Reading nanobody mutations against a KTSC domain protein

The target is a bacterial KTSC domain-containing protein: MQRRHTDVYVSRSERYAIGIEEVGGSFYVSFPVSNSLCDYEEFYTITAAQFAAFRANPAAALPFVNACRRHEHDDLLVYPPGSQRGIPS

The starting binder is a nanobody, numbered sequentially along its chain: EVQLVESGGGVVQPGGSLRLSCAASGFTLSDNIMYWYRQAAGIERELIAYIDFFDFKLYVDSVKGRFTISRDNSENTMYLQMNSLRAEDTGLYYCARWDLANDDKPLLGKDDLHWGQGTLVTVSS

Computed backbone of the complex, before any changes:
């Protein structure tokens, strides 16, 4: 069964989203990535405090999102990367 | 001891309405993140509604416009008003809690939540 995600904020200019993962109730930040086969999203677990802060001020999420894009928070990935990990798009 | 007790489930015809209750004890409901989930037979539990201590509410698309989450802090009880019920709404409905004291810790999955026992809703003609 594919997990479902409910975005509460989408930054079109900075290309990331914040939301709630529907099965576990976890809070996330996500952004699109691309490889030669497909486009998909990487999802990173955040705390309830981060979710509230980022929801109230989305610009505050950007340093964290960019750190994720640099692979500095791979331990927070909801879906661990495979051999053809995409590049942030 | 922390307890969540759901009630209000039953059998209803399509198009009907039910109001579910989640009575909380051992904690102040308004100081917590609260969820409603449902579980149909053979499927993982799925989020349907969320309310936090800022009164921010969120609904999944399949229930928007039909379900309303609310709480009564004087009764320490959360509610789910379910209108325009459909057959696919049949399932076991759970309330769940994430403690505000853990707001700086990751919620990693459903096993980190505190769950009630569930109340059965059957929508059939």
């Amino acid at each position: 069964m594919q997990r479902r995600h409910t975005d509460v904020y989408v930054s079109r200019s900075e290309r990331y989203a914040i939301g709630i993962e529907e099965v576990g109730g976890s809070f996330y930040v996500s952004f699109p990535v691309s490889n030669s086969l497909c486009d998909y999203e990487e999802f990173y677990t955040i705390t309830a405090a981060q979710f509230a802060a980022f929801r109230a001020n989305p610009a505050a999420a950007l340093p964290f999102v960019n750190a994720c894009r640099r692979h500095e928070h791979d331990d927070l990935l909801v879906y661990p990367p495979g051999s053809q990990r995409g590049i942030p798009s | 001891e922390v307890q969540l007790v759901e009630s209000g489930g039953g059998v209803v015809q399509p198009g009907g309405s039910l109001r579910l209750s989640c009575a909380a004890s051992g904690f102040t409901l308004s100081d917590n993140i609260m969820y409603w989930y449902r579980q149909a037979a053979g499927i993982e539990r799925e989020l349907i509604a969320y309310i936090d201590f800022f009164d921010f509410k969120l609904y999944v698309d399949s229930v928007k416009g039909r379900f309303t989450i609310s709480r009564d802090n004087s009764e320490n009880t959360m509610y789910l008003q379910m209108n325009s019920l459909r057959a696919e709404d049949t399932g076991l409905y759970y309330c769940a809690r994430w403690d505000l004291a853990n707001d700086d810790k990751p919620l990693l999955g459903k096993d980190d939540l505190h769950w009630g026992q569930g109340t059965l809703v059957t929508v059939s003609s």

Every structure and binding outcome here is a computer prediction, and none has been measured.

What does D52I+L107F do to the starting design? The binder's Asp52, in CDR2, forms a salt bridge with target Arg55. Its Leu107, in CDR3, rests against target Gly25 and Ser26, with a backbone hydrogen bond to the serine.

Result: Predicted affinity falls steeply, and the start remains the running best. The model cannot place this mutant reliably. Losing the salt bridge or crowding the target with a ring could each be responsible.

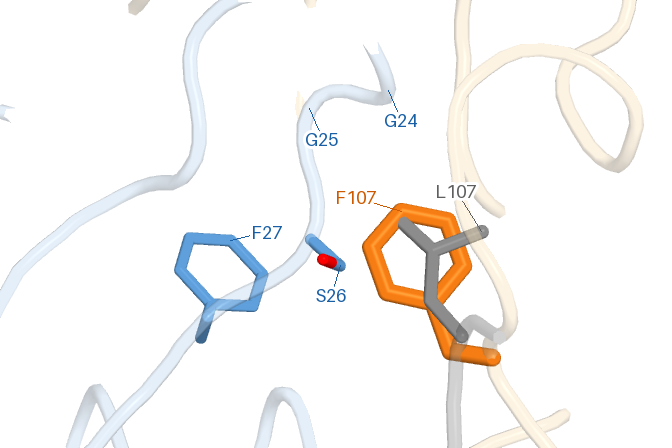
L107F beside target Gly24 to Phe27, with the old side chain in gray, the new one in orange and target residues in blue. Dashes in these pictures mark polar contacts in a single prediction; the text goes by what most predictions agree on, which may be fewer bonds.

How does K110L fare? The binder's Lys110, in CDR3, only grazes Val23 and Gly24 in a target loop.

Result: The mutation is predicted to be very harmful and is dropped. No dependable binding geometry emerges. The lysine's faint contacts do not explain so large an effect, though a charged, water-loving residue may help CDR3 keep its shape.

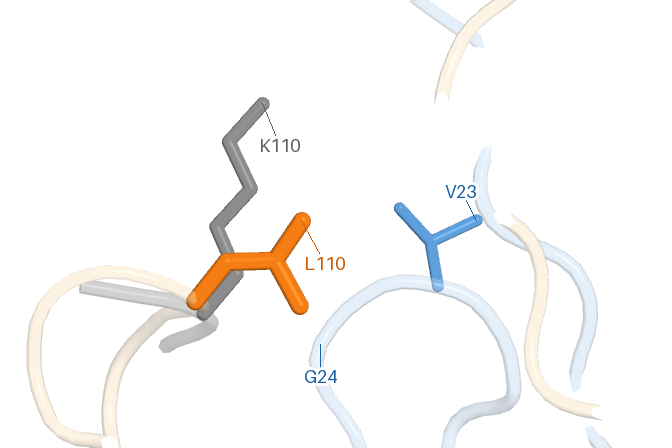
K110L near target Val23 and Gly24.

What follows from Y50V+D103W? In the binder's CDR2, Tyr50 lies against target Ile20, Phe27 and Phe51. In its CDR3, Asp103 hydrogen-bonds through its backbone to target Thr47, Ala48 and Ala49, and also leans on Ala49.

Result: The pair is predicted to be harmless but no help, so the running best stands. Val50 only brushes target Ile20, while Trp103 covers Ala48 and Ala49 and keeps the backbone bonds to them. The binder shifts, gaining contacts through Ile33, Phe53 and Phe54 and losing some through Tyr37, Phe56 and Leu58. These changes may roughly cancel.

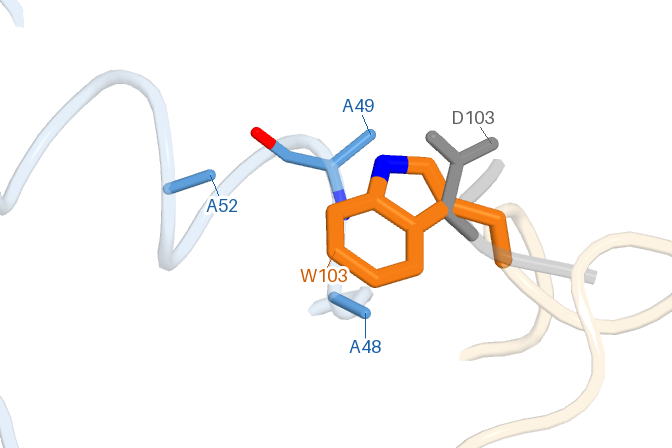
D103W with target Ala48, Ala49 and Ala52.

And D103A alone? It trims the binder aspartate whose backbone meets target Thr47, Ala48 and Ala49 at the start of a helix.

Result: Predicted affinity rises, and this mutant becomes the running best. Ala103 preserves the backbone hydrogen bonds. The main chain seems to do the work here, and alanine may avoid the cost of drawing an unpaired charge partly out of water.

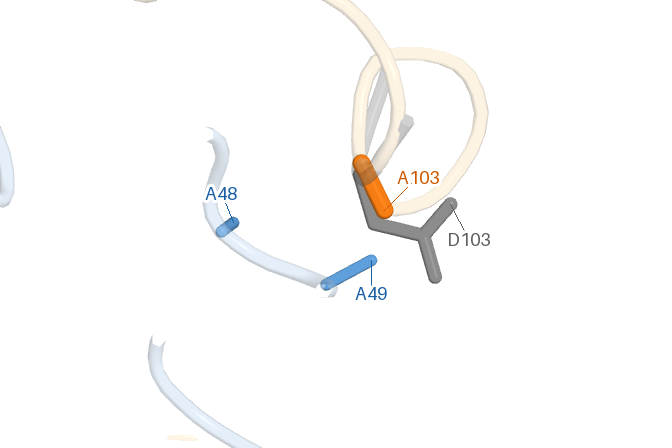
D103A next to target Ala48 and Ala49.

Where does L58F+A103S lead? The binder's Leu58, in CDR2, touches Thr6 and Val8 on a target strand, and its Ala103 makes the backbone bonds just described.

Result: The modelled interface deteriorates, and neither mutation is kept. Phe58 also reaches target Ile20, and Ser103 holds the same bonds. Elsewhere, binder Phe56 gains target Phe51 while binder Tyr37 stops pressing on target Val23. That loss may matter, but it cannot be assigned to either mutation.

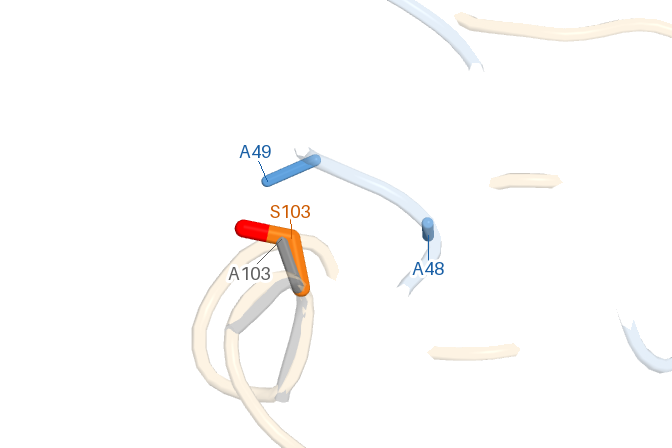
A103S next to target Ala48 and Ala49.

What happens with G109S? The binder's Gly109, in CDR3, lies at the edge of contact with target Gly24 and Ser26.

Result: This mutant is less likely to bind, by the model, so glycine stays. Ser109 skims only Gly24, and the neighbouring binder Lys110 settles against that same target residue. Glycine allows backbone angles that other residues resist, and the loop may need that freedom.

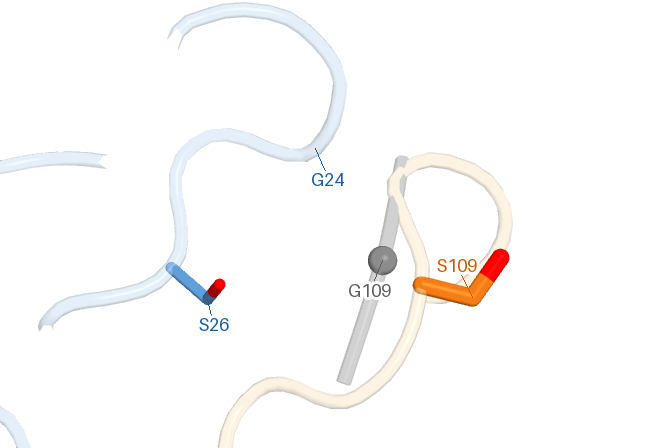
G109S near target Gly24 and Ser26.

How does the model treat K110R? It exchanges one positive side chain for another where the binder lightly meets target Val23 and Gly24.

Result: Predicted affinity is essentially unchanged, and the running best keeps its lysine. Arg110 makes the same glancing contacts. Set beside the leucine mutant, this suggests that a long, positively charged residue suits the position.

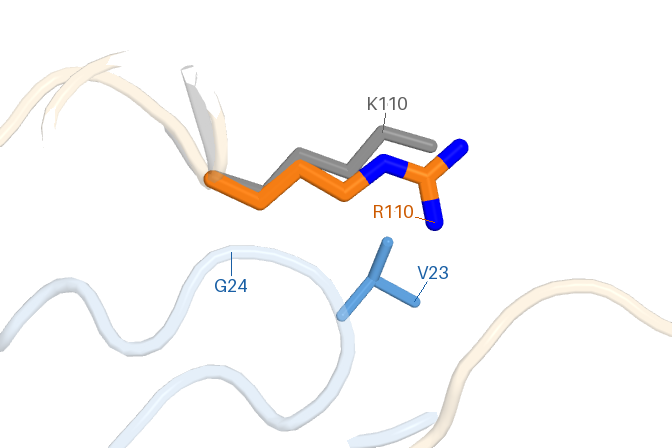
K110R near target Val23 and Gly24.

What comes of F54D+L107I? The binder's Phe54, in CDR2, hardly reaches Ala52 and Arg55 on the target helix, while its Leu107 sits against target Gly25 and Ser26.

Result: The modelled interface improves, and both mutations join the running best. Asp54 forms a salt bridge with target Arg55. Ile107 gives up the backbone bond to target Ser26 but extends its contact to Phe27, and binder Glu44 now meets target Val23. Both charge pairing and a better nonpolar fit could contribute.

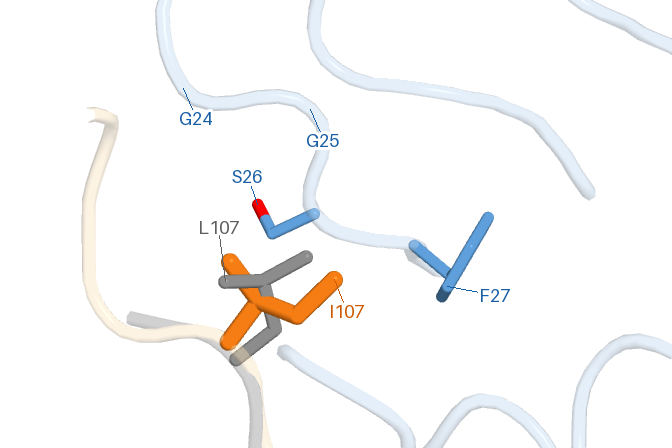
L107I against target Gly24, Gly25, Ser26 and Phe27.

What about G109T? In the running best, the binder's Gly109 has only a faint contact with target Gly24.

Result: Predicted affinity decreases sharply, so the mutation is set aside. The model finds no convincing placement for the binder. Branched threonine restricts a backbone more than serine does, which fits the idea that this spot needs glycine's flexibility or small size.

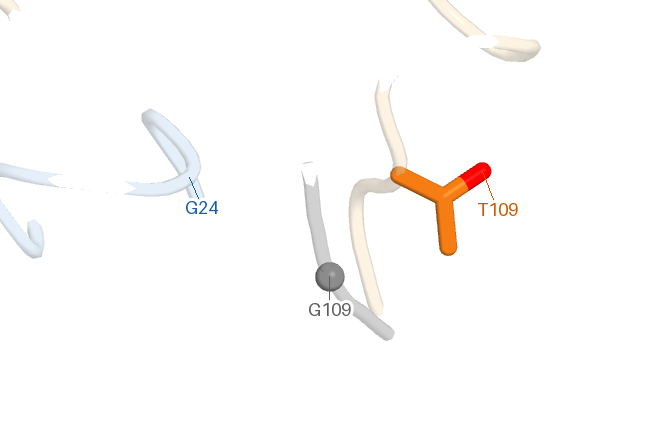
G109T near target Gly24.

How does D52N+D54G turn out? Both of these binder aspartates form salt bridges with target Arg55.

Result: By the model, this mutant is far less likely to bind, and both aspartates stay. There is no trustworthy complex to inspect. Neither asparagine nor glycine carries a charge, so leaving the arginine without these acidic partners is a plausible cause.

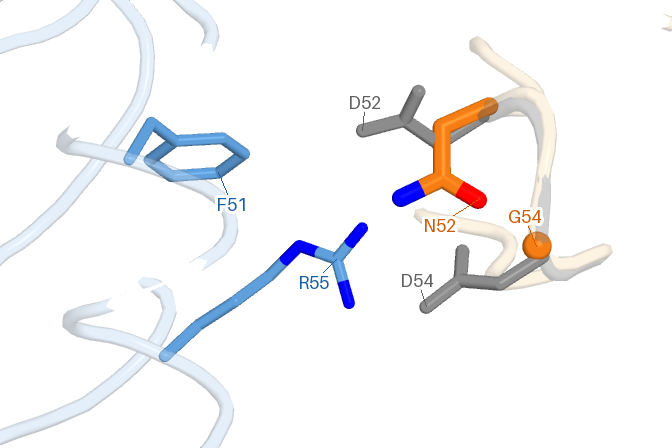
D52N+D54G laid onto the earlier design's pose, with target Phe51 and Arg55.

What is the effect of A103E+I107Y? The binder's Ala103 bonds backbone to backbone with target Ala48 and Ala49, and its Ile107 lies along target Gly25, Ser26 and Phe27.

Result: The pair is predicted to be strongly harmful and is not carried forward. The binding geometry is too uncertain to read. Both mutants with a ring at binder position 107 have fared badly, hinting at limited room, but each carries another mutation, here one that returns a negative charge to 103.

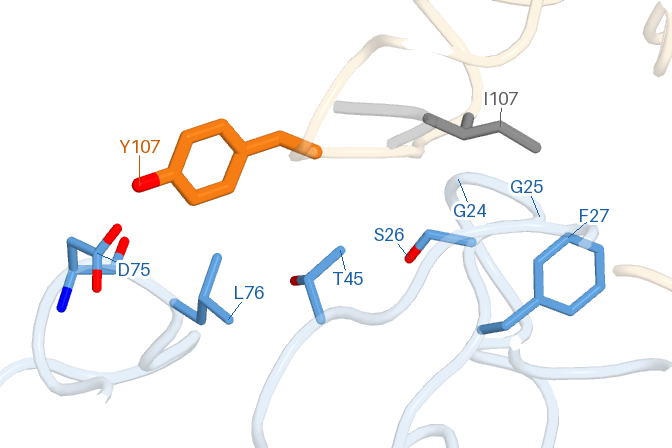
I107Y laid onto the earlier design's pose, among target Gly24 to Phe27, Thr45, Asp75 and Leu76.

What does D52E+A103I bring? The binder's Asp52 both touches target Arg55 and pairs with its charge, while Ala103 holds the backbone of target Ala48 and Ala49.

Result: The modelled interface deteriorates greatly, leaving the running best unchanged. Glu52 keeps the salt bridge but now leans on target Phe51. Ile103 keeps its backbone bonds and presses against both alanines. These contacts do not explain the drop, though the larger side chains may strain a close fit.

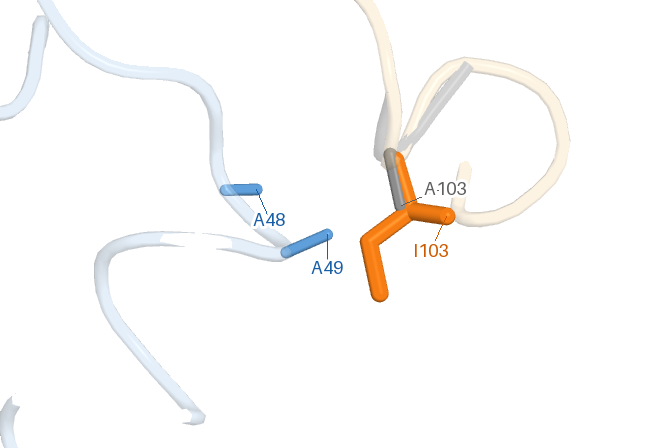
A103I next to target Ala48 and Ala49.

How does F56M compare? The binder's Phe56, in CDR2, sits against target Val8 and Arg55.

Result: Predicted affinity falls, and phenylalanine is retained. Met56 still meets target Arg55 but trades Val8 for Phe51. A flat, rigid ring probably spans the target's strand and helix better than a flexible chain, and aromatic rings often stack well against arginine.

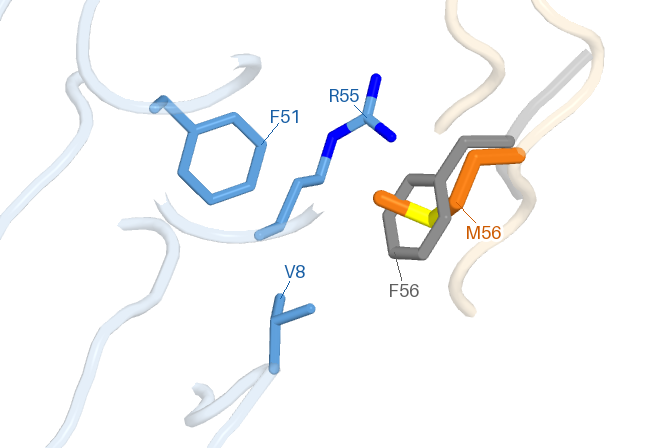
F56M among target Val8, Phe51 and Arg55.

What happens with I33F+L58M? The binder's Ile33, in CDR1, contacts target Phe27, and its Leu58 now touches target Thr6, Val8 and Ile20.

Result: Predicted affinity increases, making this mutant the running best. Phe33 rests on target Ala48 instead of Phe27, while Met58 keeps the leucine's partners. Binder Phe56 gains target Phe51, and binder Ala103 closes on target Ala49. A snugger fit along the helix may be the reason, although neither mutation can take the credit alone.

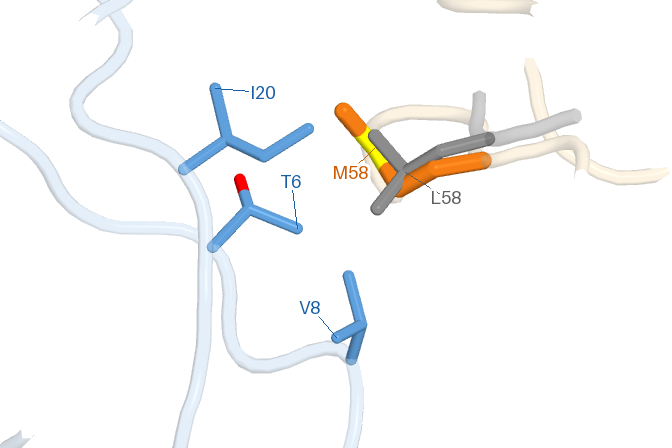
L58M with target Thr6, Val8 and Ile20.

Where does F33I+K110L leave the design? The binder's Phe33 lies on target Ala48, and its Lys110 just brushes target Val23 and Gly24.

Result: The model rates this mutant much less likely to bind, and it is discarded. Ile33 returns to target Phe27, and Leu110 sits more firmly on Val23 and Gly24. However, binder Leu47 loses target Ile20, and binder Ile107 loses target Gly25. K110L is the likelier culprit, since it is predicted to be very harmful alone in the starting design.

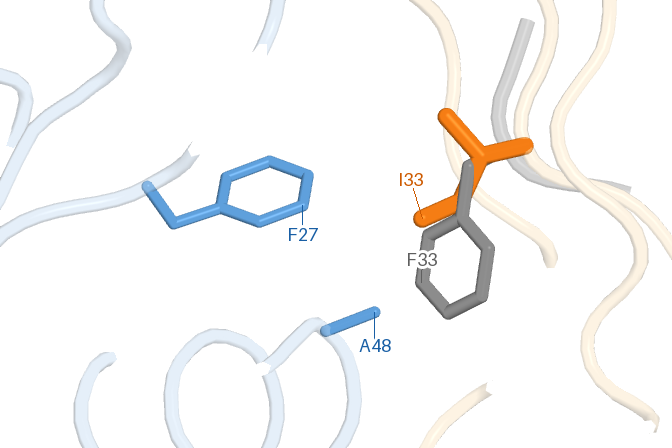
F33I with target Phe27 and Ala48.

What does D54F do by itself? It restores the starting phenylalanine where the binder's Asp54 pairs with target Arg55.

Result: The mutation is predicted to be harmful, so Asp54 stays. Phe54 settles on target Ala52, binder Phe53 loses its contact with that alanine, and the salt bridge from position 54 is gone. This isolates a preference for aspartate here, most likely because its charge complements the arginine.

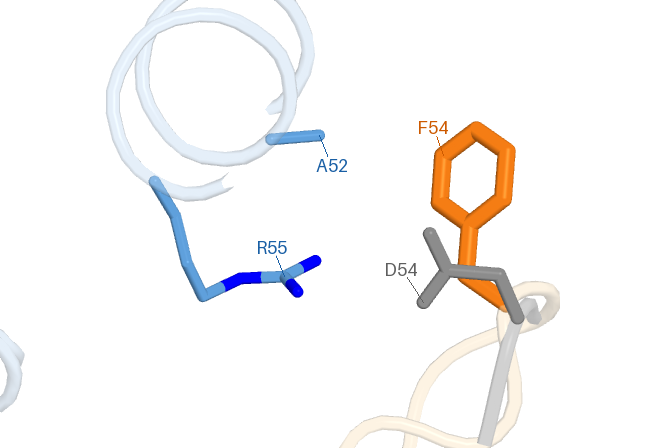
D54F beside target Ala52 and Arg55.

How does K105L+I107T fare? In the binder's CDR3, Lys105 grazes target Thr47 and Ala48, and Ile107 covers target Gly25, Ser26 and Phe27.

Result: Predicted affinity falls a long way, and the running best holds. Leu105 scarcely reaches target Thr47, and Thr107 only skims Ser26 and Thr45. Binder Trp98 takes over the isoleucine's patch, but binder Tyr37 and Phe56 lose contacts, and Leu47 loses its backbone bond with target Glu22. Threonine may be too small and polar for this site, though K105L could share the blame.

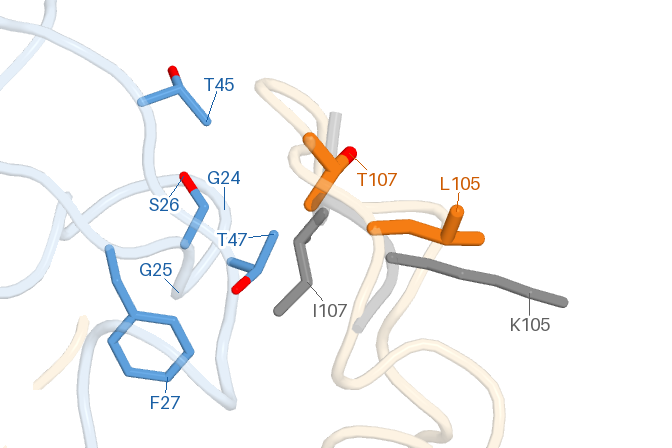
K105L+I107T with target Gly24 to Phe27, Thr45 and Thr47.

What follows from F33Y+M58F? The binder's Phe33 contacts target Ala48, and its Met58 lies across target Thr6, Val8 and Ile20.

Result: Predicted affinity decreases, and neither mutation is adopted. Tyr33 keeps target Ala48, but Phe58 misses Ile20, and binder Tyr37 loses its hydrogen bond to the backbone of target Val23. Both mutants containing Phe58 disturb Tyr37, so the ring may alter how the binder sits, though it is never tested alone.

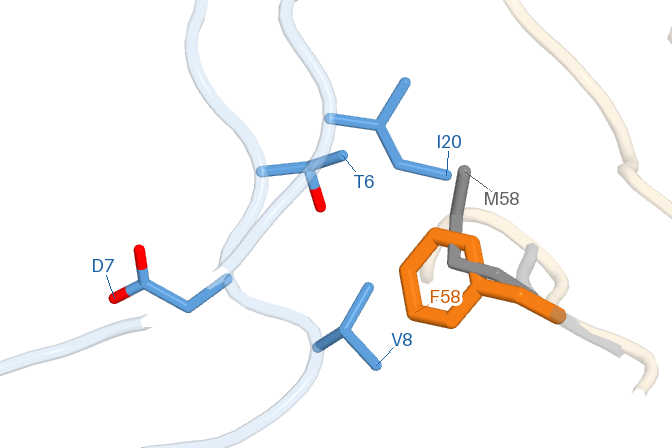
M58F with target Thr6, Asp7, Val8 and Ile20.

The best design overall carries I33F+F54D+L58M+D103A+L107I. Its predicted affinity is far above that of the start, and the model is confident in its interface.

Its sequence is: EVQLVESGGGVVQPGGSLRLSCAASGFTLSDNFMYWYRQAAGIERELIAYIDFDDFKMYVDSVKGRFTISRDNSENTMYLQMNSLRAEDTGLYYCARWDLANADKPILGKDDLHWGQGTLVTVSS

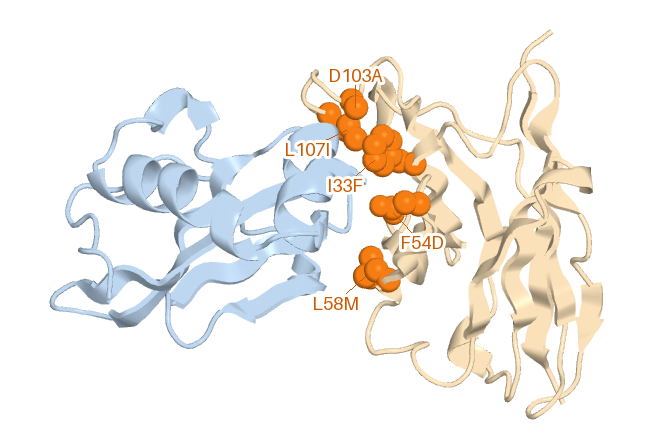
The whole final complex, with the target in pale blue, the binder in pale orange and side chains that differ from the start as orange spheres.

What, then, does this target want from a binder? The predictions favor aspartates at binder positions 52 and 54 to pair with target Arg55. Beside them, they favor a largely nonpolar surface, with Tyr50, an aromatic Phe56 and a flexible Met58 covering target Val8, Ile20, Phe27 and Phe51. Binder Phe33 and Phe53 rest on alanines of the target helix, a small Ala103 bonds to the backbone at its start, and an aliphatic Ile107 fits over target Gly25 to Phe27. The support for Phe33, Met58 and Ile107 comes only from paired mutations.

The binder's Tyr35, Tyr37 and Leu47 hydrogen-bond to the target backbone from Glu22 to Gly25, and its Glu46 pairs with target Arg4, although none of these positions is varied. The predictions also favor glycine at binder position 109 and lysine or arginine at 110, despite their slight contacts. They argue against leucine at 110, methionine at 56 and removing the acids facing Arg55, and, less certainly, against glutamate at 52, a ring at 58 or 107, and threonine at 107.